An aspartate one residue from the end of the target chain was the most distinctive feature of this site, since the binder met it through both side chain and backbone. The target was a bacterial uroporphyrin-III C-methyltransferase, or possibly one domain of it, and the binder was a 76-residue minibinder. Every structure and every effect on binding described here was computed, not measured.

Target sequence: MRAQIRIKRVYEDISADDGFRVLVDRLWPRGISKERAKLADWWKDIAPSPELRTWFGHKAERFAEFTEKYRAELSTGTAAPTHMATVAEHLAAGENVTLLYGAKDPAINQAVVLRDWMIGMMDK

Starting binder: MEDVSILVFAQKPNGRFFFLARRSAKSRRRDWKALGEAVVEEAARKYPIPGYTLRVFIRPAGARRLEPVAERYLEN

That aspartate, Asp123, formed salt bridges with the binder's Lys12 and Arg16, while the backbone of binder Phe17 hydrogen-bonded to the backbone of target Met121 and Asp123. The binder's three strands lay across a target helix presenting Pro81, Thr82, Met84, Ala85, Ala88 and Glu89, and a binder loop reached target Ala40 and Asp41. Each trial altered the incumbent, the best binder up to that point, and was compared with it.

Trial 1 was Phe18→Glu/Ser24→Glu/Tyr52→Val. Phe18, on the second strand, rested against target Asp123, while the other two had no persistent contact with the target. The set was predicted to be harmless, but brought no gain and was not kept. Glu18 only grazed Asp123, and the other positions stayed out of the interface, so the ring at 18 probably contributed little.

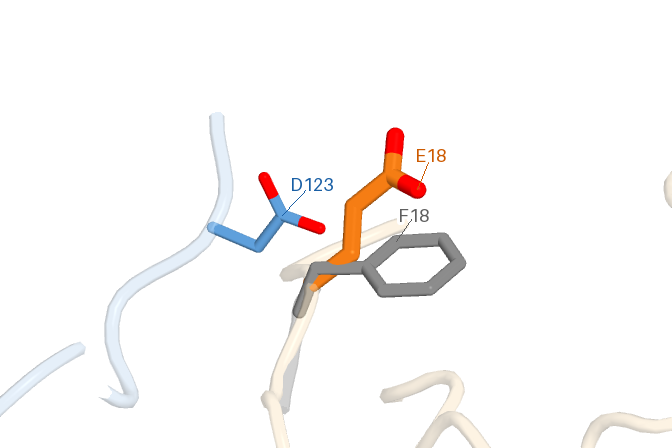
Phe18→Glu beside target Asp123, with the old side chain in gray, the new one in orange and the target in blue. Each close-up shows one of several predicted models, with close polar atoms joined by dashes; the text goes by what most predictions agree on, which may be fewer bonds.

Trial 2, Phe17→Asn/Phe18→Tyr/Arg22→Lys, fell entirely on the second strand. The Phe17 ring lay on target Pro81, Met84 and Ala85, Phe18 touched Asp123, and Arg22 brushed Glu89. This was predicted to be very harmful. The binder could no longer be placed reliably. A small polar amide facing a nonpolar patch seemed the likeliest cause, although its effect was not isolated.

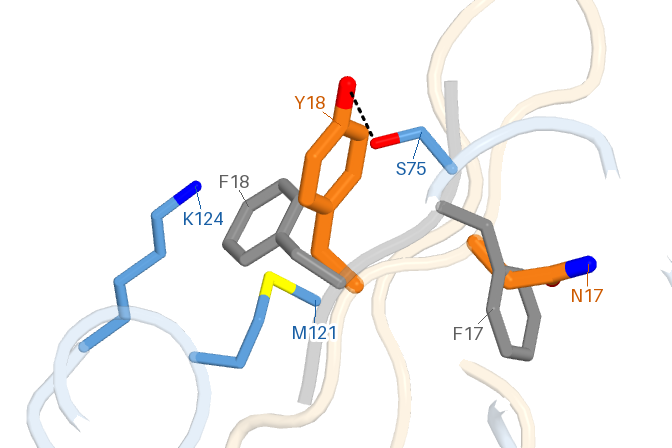
Phe17→Asn/Phe18→Tyr with target Ser75, Met121 and Lys124, the old binder superposed on the new pose.

Trial 3 made the single substitution Arg64→Asn in the loop, where the arginine hydrogen-bonded to the backbone of target Ala40. It was predicted to be helpful, and the variant became the incumbent. Asn64 kept the hydrogen bond and also settled against target Phe20 and Ala40. A short amide may have fitted this spot more snugly than a long, flexible arginine.

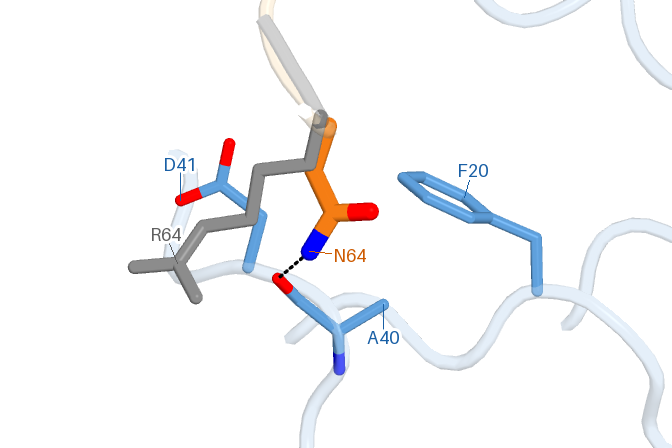
Arg64→Asn with target Phe20, Ala40 and Asp41.

In trial 4, Phe9→Tyr/Phe18→Glu/Leu66→Phe replaced a first-strand ring lying on target Ala85 and Ala88, the ring beside Asp123, and a loop leucine on Ala85 and Thr86. The combination was predicted to be harmful, and its binding mode was uncertain. Since Glu18 had been tolerated earlier, suspicion fell on the added hydroxyl at 9 or the added bulk at 66, both close against the helix.

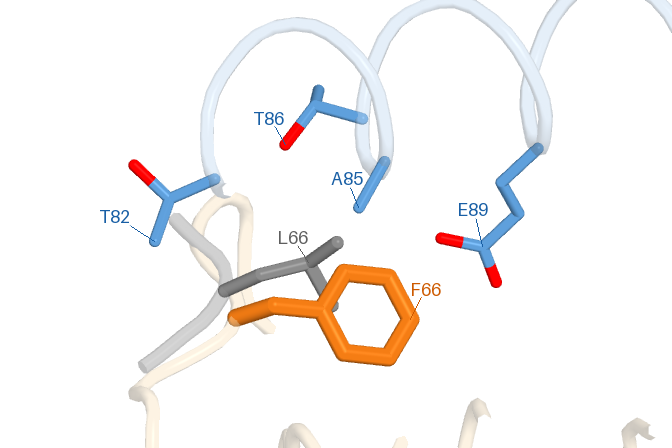
Leu66→Phe with target Thr82, Ala85, Thr86 and Glu89.

Trial 5 was Arg59→Tyr/Asn64→Ile/Leu66→Asn. Arg59, on the third strand, formed a salt bridge with target Glu89, Asn64 met Phe20 and Ala40, and Leu66 covered Ala85 and Thr86. The predicted effect was very harmful, with no dependable model of the complex. Each substitution removed the chemistry its contact had used (a charge, a hydrogen-bonding amide, a nonpolar surface), so any could have contributed.

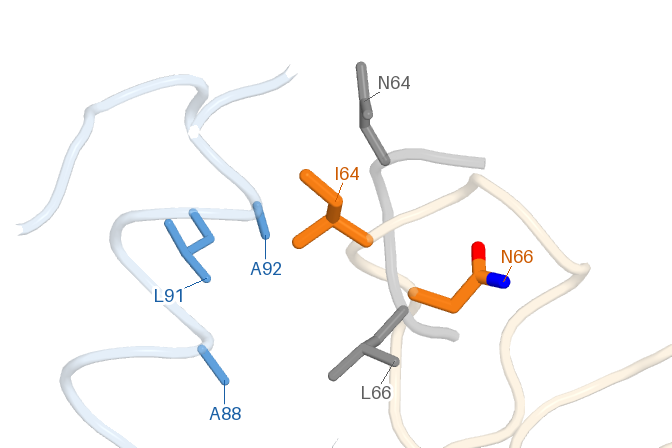
Asn64→Ile/Leu66→Asn with target Ala88, Leu91 and Ala92, the old binder overlaid on the new pose.

Trial 6 combined Arg16→Ile/Phe18→Ile/Leu66→Arg. Arg16 lay along target Met121 and paired with Asp123, which Phe18 also touched, and Leu66 sat on Ala85 and Thr86. These too were predicted to be very harmful, and left the binder's position unresolved. Losing a polar partner for Asp123 and bringing a charge up against Ala85 were both plausible costs.

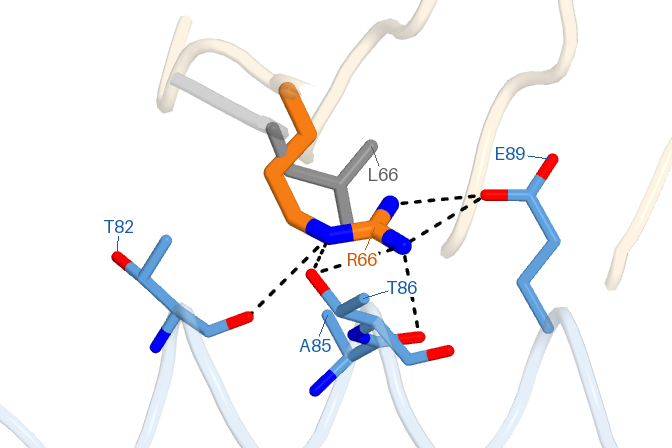
Leu66→Arg with target Thr82, Ala85, Thr86 and Glu89.

Trial 7, Phe9→Met, changed only the ring over target Ala85 and Ala88. It was predicted to be very helpful and was carried forward. Met9 held both alanines, and its neighbours shifted: binder Leu7 gained target Ala85 as Phe17 lost it, and binder Phe19 came onto target Ala88 and Ala92. Alanines offer a rigid ring little recess, so a slimmer, flexible side chain probably let the sheet seat better on the helix.

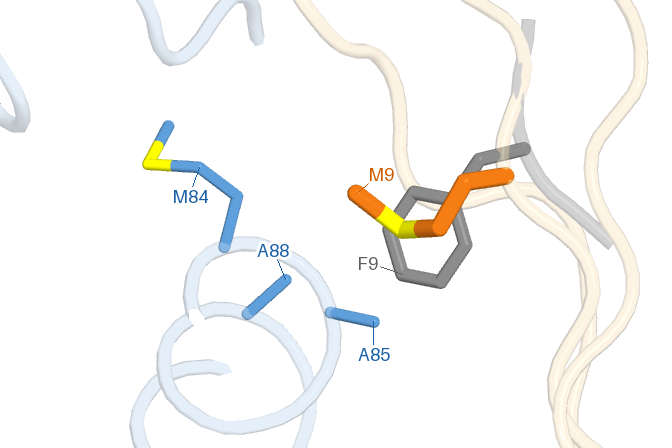
Phe9→Met with target Met84, Ala85 and Ala88.

Trial 8 was Phe57→Tyr, at a third-strand ring that touched target Pro81, Thr82 and Ala85. The extra hydroxyl was predicted to be harmless, and the incumbent stood. Tyr57 hydrogen-bonded to the Pro81 backbone and still covered Thr82 and Ala85. Binder Arg65 gained packing against target Asp41 while Leu7 lost Ala85, so gains and losses may have cancelled.

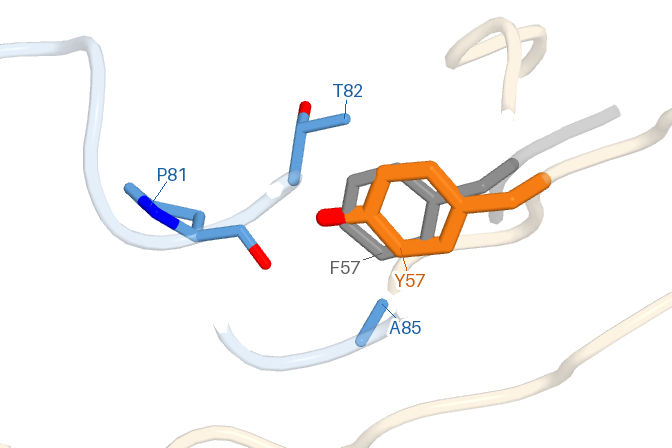
Phe57→Tyr with target Pro81, Thr82 and Ala85.

Trial 9, Lys12→His/Arg16→Lys/Arg59→Trp, exchanged three basic residues. Lys12 and Arg16 paired with target Asp123, Arg16 also bonded to the Gly120 backbone, and Arg59 paired with Glu89. Together the substitutions were predicted to be very harmful. His12 made no lasting contact, Lys16 merely leaned on Met121 and Asp123, and Trp59 lay against Glu89 with no charge to offer. Binder Phe17 lost its backbone bond to Asp123, Met9 lost Ala88 and Phe19 lost Ala92, suggesting that the interface loosened without these salt bridges.

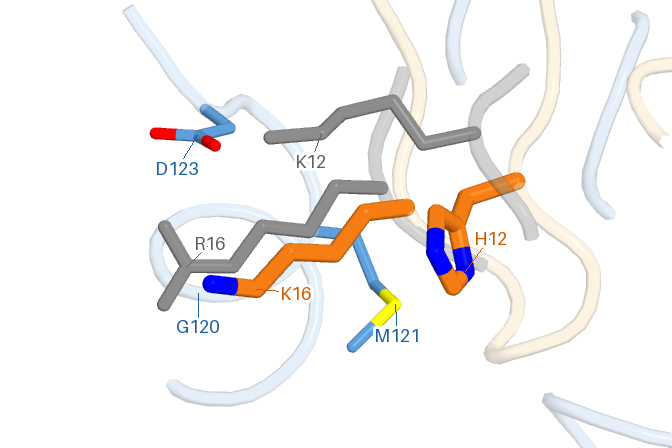
Lys12→His/Arg16→Lys with target Gly120, Met121 and Asp123.

In trial 10, Phe17→Val replaced the ring lying on target Pro81 and Met84. This alone was predicted to be very harmful. Val17 kept Met84 and the backbone hydrogen bonds but did not reach Pro81. Binder Met9 picked up that proline, and both it and Phe19 lost target Ala88. Backbone pairing was apparently not enough without a large side chain to fill the patch.

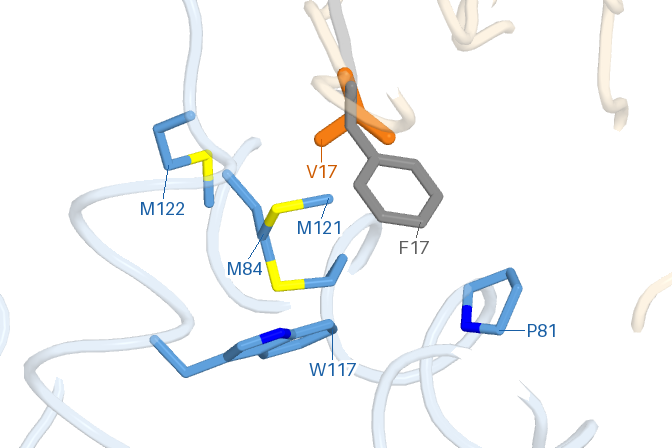
Phe17→Val with target Pro81, Met84, Trp117, Met121 and Met122.

Trial 11 was Lys12→Glu/Arg22→Met/Arg59→Phe. Lys12 paired with target Asp123, and in this incumbent both arginines formed salt bridges with Glu89. The set was predicted to be very harmful, and no convincing complex emerged. It stripped Glu89 of its positive partners and put an acid where it could repel Asp123, so the cause was probably electrostatic.

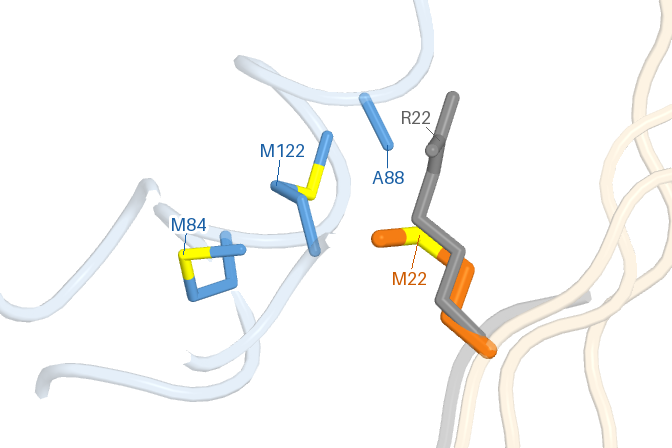
Arg22→Met with target Met84, Ala88 and Met122, the old binder superposed on the new pose.

Trial 12, Phe17→Ser/Phe57→Ile/Leu66→Lys, involved residues that between them covered the target helix from Pro81 to Thr86. Its predicted effect was very harmful. The new contacts could not be trusted, but giving up two rings and trading leucine for a charge presumably removed much of the binder's nonpolar face.

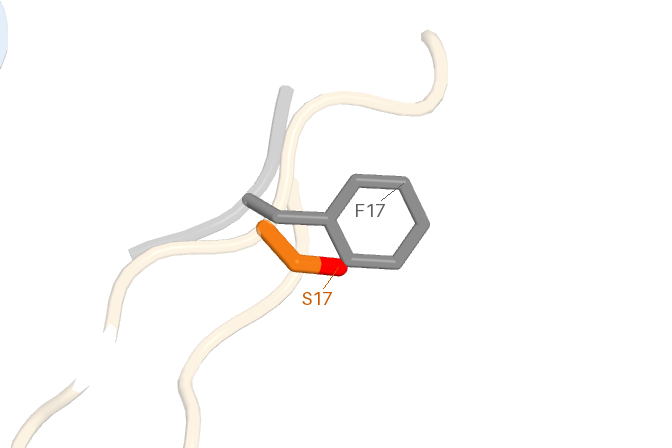
Phe17→Ser, the old binder overlaid on the new pose, with no target residue near enough to draw.

Trial 13 brought Phe17→Leu/Phe19→Tyr/Arg55→Lys. Phe17 touched target Pro81 and Met84, Phe19 touched Ala88 and Ala92, and Arg55, on the third strand, leaned on Pro81. These were predicted to be very harmful. Tyr19 kept both alanines, and Leu17 kept Met84 and the backbone bonds, but neither Leu17 nor Lys55 held Pro81. As with valine at 17, poorer coverage of the proline was a likely reason.

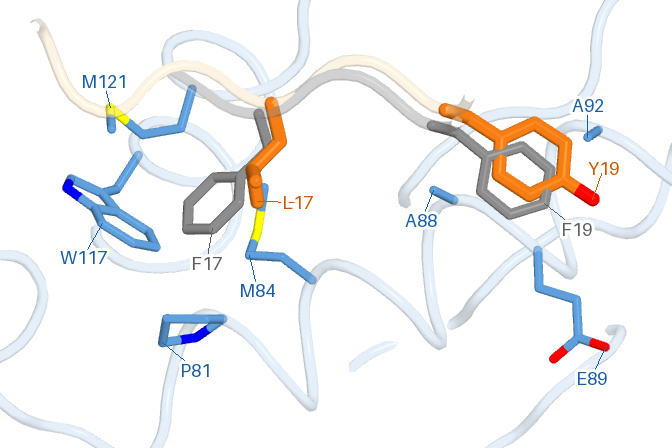
Phe17→Leu/Phe19→Tyr with target Pro81, Met84, Ala88, Glu89, Ala92, Trp117 and Met121.

Trial 14 was Leu7→Pro/Met9→Gln/Arg16→Asp. Leu7 lay on target Ala85 and Glu89, Met9 on Ala85 and Ala88, and Arg16 engaged Gly120, Met121 and Asp123. The trio was predicted to be very harmful, leaving no reliable placement. Proline could have disrupted the first strand, glutamine made a nonpolar contact polar, and aspartate could have repelled Asp123.

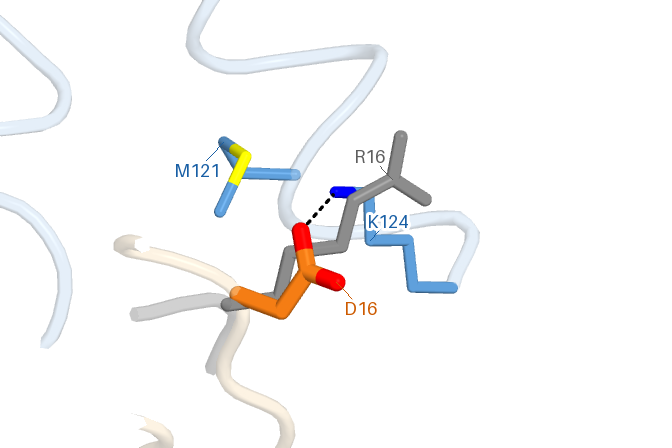
Arg16→Asp with target Met121 and Lys124, the old binder superposed on the new pose.

In trial 15, Arg16→Lys/Phe19→Leu/Pro60→Leu changed that same arginine, the ring on target Ala88 and Ala92, and a third-strand proline outside the interface. They were predicted to be harmless, and the incumbent was retained. Lys16 still touched Met121 and Asp123, without the salt bridge or the Gly120 bond, Leu19 kept only Ala88, and Leu60 stayed clear. This tolerance of Lys16 suggested that the damage in trial 9 had come mainly from position 12 or 59.

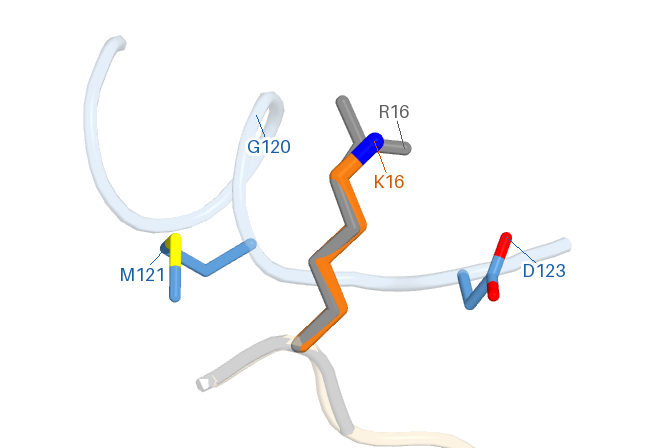
Arg16→Lys with target Gly120, Met121 and Asp123.

Trial 16 took Ser24→Glu alone, at a second-strand position with no regular target partner. It was predicted to be neutral and was not adopted. The glutamate found no partner either, consistent with trial 1.

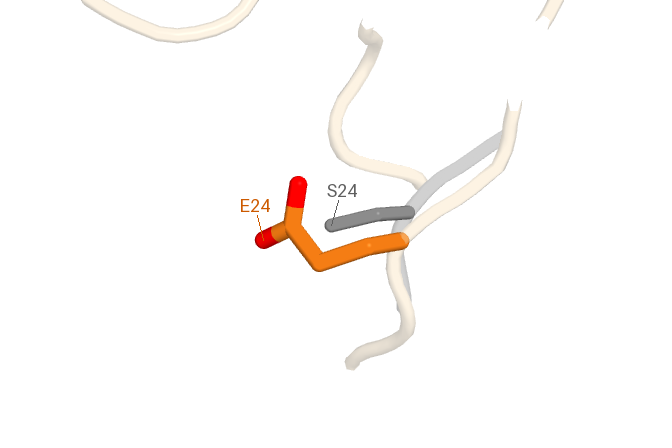
Ser24→Glu, with no target residue near enough to draw.

Trial 17 was Ser5→Val/Leu7→Ile/Arg16→His. On the first strand, Ser5 had no lasting contact and Leu7 touched target Ala85 and Glu89, while Arg16 again engaged Gly120, Met121 and Asp123. The set was predicted to be helpful, and all three entered the incumbent. Val5 grazed Glu89, Ile7 kept only Glu89, and His16 lay against Met121 and Asp123, hydrogen-bonding to the latter. Binder Arg22 stopped packing against Glu89 but kept its salt bridge. These contacts did not obviously explain the gain, though β-branched valine and isoleucine may have steadied the strand.

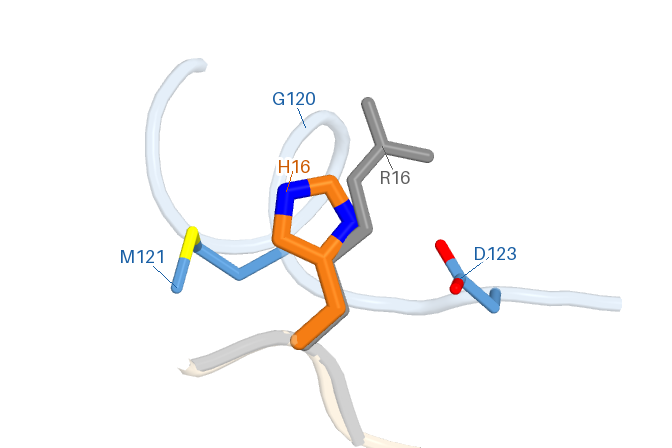
Arg16→His with target Gly120, Met121 and Asp123.

Trial 18, Phe17→Met/Asn64→Leu/Leu66→Met, replaced the ring on target Pro81 and Met84, the amide at Phe20 and Ala40, and the leucine on Ala85 and Thr86. It was predicted to be very harmful. Both methionines kept their predecessors' partners, but Leu64 simply rested on Ala40, without the hydrogen bond or Phe20. Binder Phe18 lost target Lys124 and Arg55 lost Pro81, while Arg65 gained packing against Asp41. The missing loop bond or the missing flat ring at 17 could have been responsible.

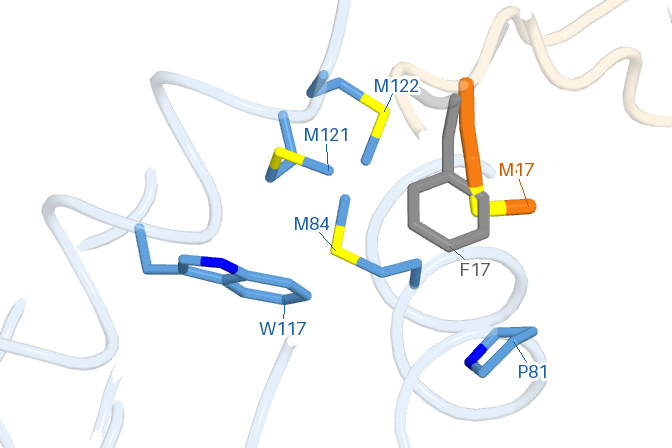
Phe17→Met with target Pro81, Met84, Trp117, Met121 and Met122.

Trial 19 made the single substitution Arg59→Phe, at the third strand's salt bridge to target Glu89. It was predicted to be very harmful, and the binder had no well-defined position. A ring cannot balance a carboxylate, and the same deficit may have contributed in trials 5, 9 and 11, which also put aromatic residues here.

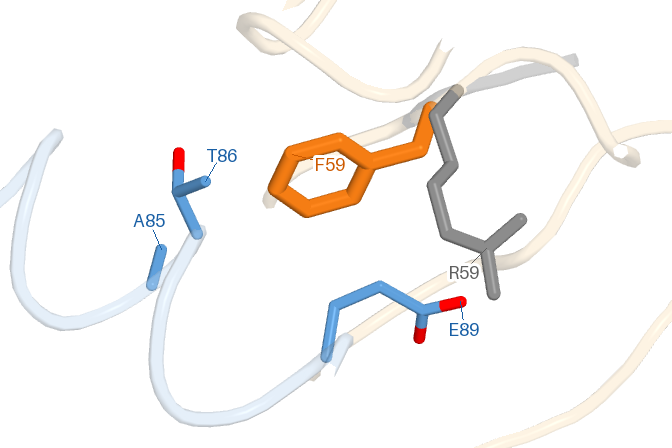
Arg59→Phe with target Ala85, Thr86 and Glu89, the old binder overlaid on the new pose.

The best design overall was that of trial 17, carrying Ser5→Val/Leu7→Ile/Phe9→Met/Arg16→His/Arg64→Asn. It was predicted to bind far better than the start, and its interface was modelled with confidence.

Final binder: MEDVVIIVMAQKPNGHFFFLARRSAKSRRRDWKALGEAVVEEAARKYPIPGYTLRVFIRPAGANRLEPVAERYLEN

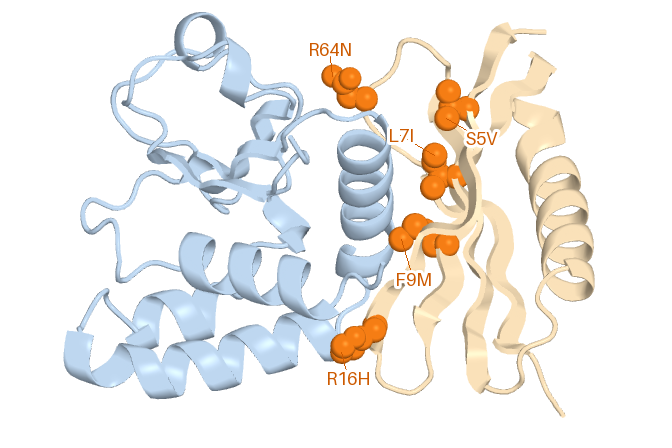
The final complex, with the target in pale blue, the binder in pale orange and the side chains that differ from the start as orange spheres.

The predictions favored a close-fitting nonpolar sheet over the target helix, bordered by polar partners for the target's acids. Binder position 17 did best as phenylalanine, covering target Pro81 and Met84 while its backbone paired with Met121 and Asp123. Over target Ala85 and Ala88, position 9 preferred flexible methionine to a ring. Binder Ile7, Phe19, Arg55, Phe57 and Leu66 completed the packing, with tyrosine tolerated at 57 and, in combination, leucine at 19.

Around that core, the predictions favored arginine at binder position 59 facing target Glu89, with Arg22 alongside, and a short hydrogen-bonding amide at 64 for the target's Ala40 backbone. In the best design, binder Lys12 and His16 met target Asp123, and Arg65 paired with Asp41. Position 16 accommodated arginine, lysine or histidine, and positions 18, 24, 52 and 60 appeared permissive. The clearest things to avoid were a small side chain at 17 and an aromatic in place of Arg59. On the weaker evidence of combined substitutions, the predictions also disfavored acids at 12 or 16, polar or charged residues at 9 or 66, hydrophobic residues at 64 and proline in the first strand.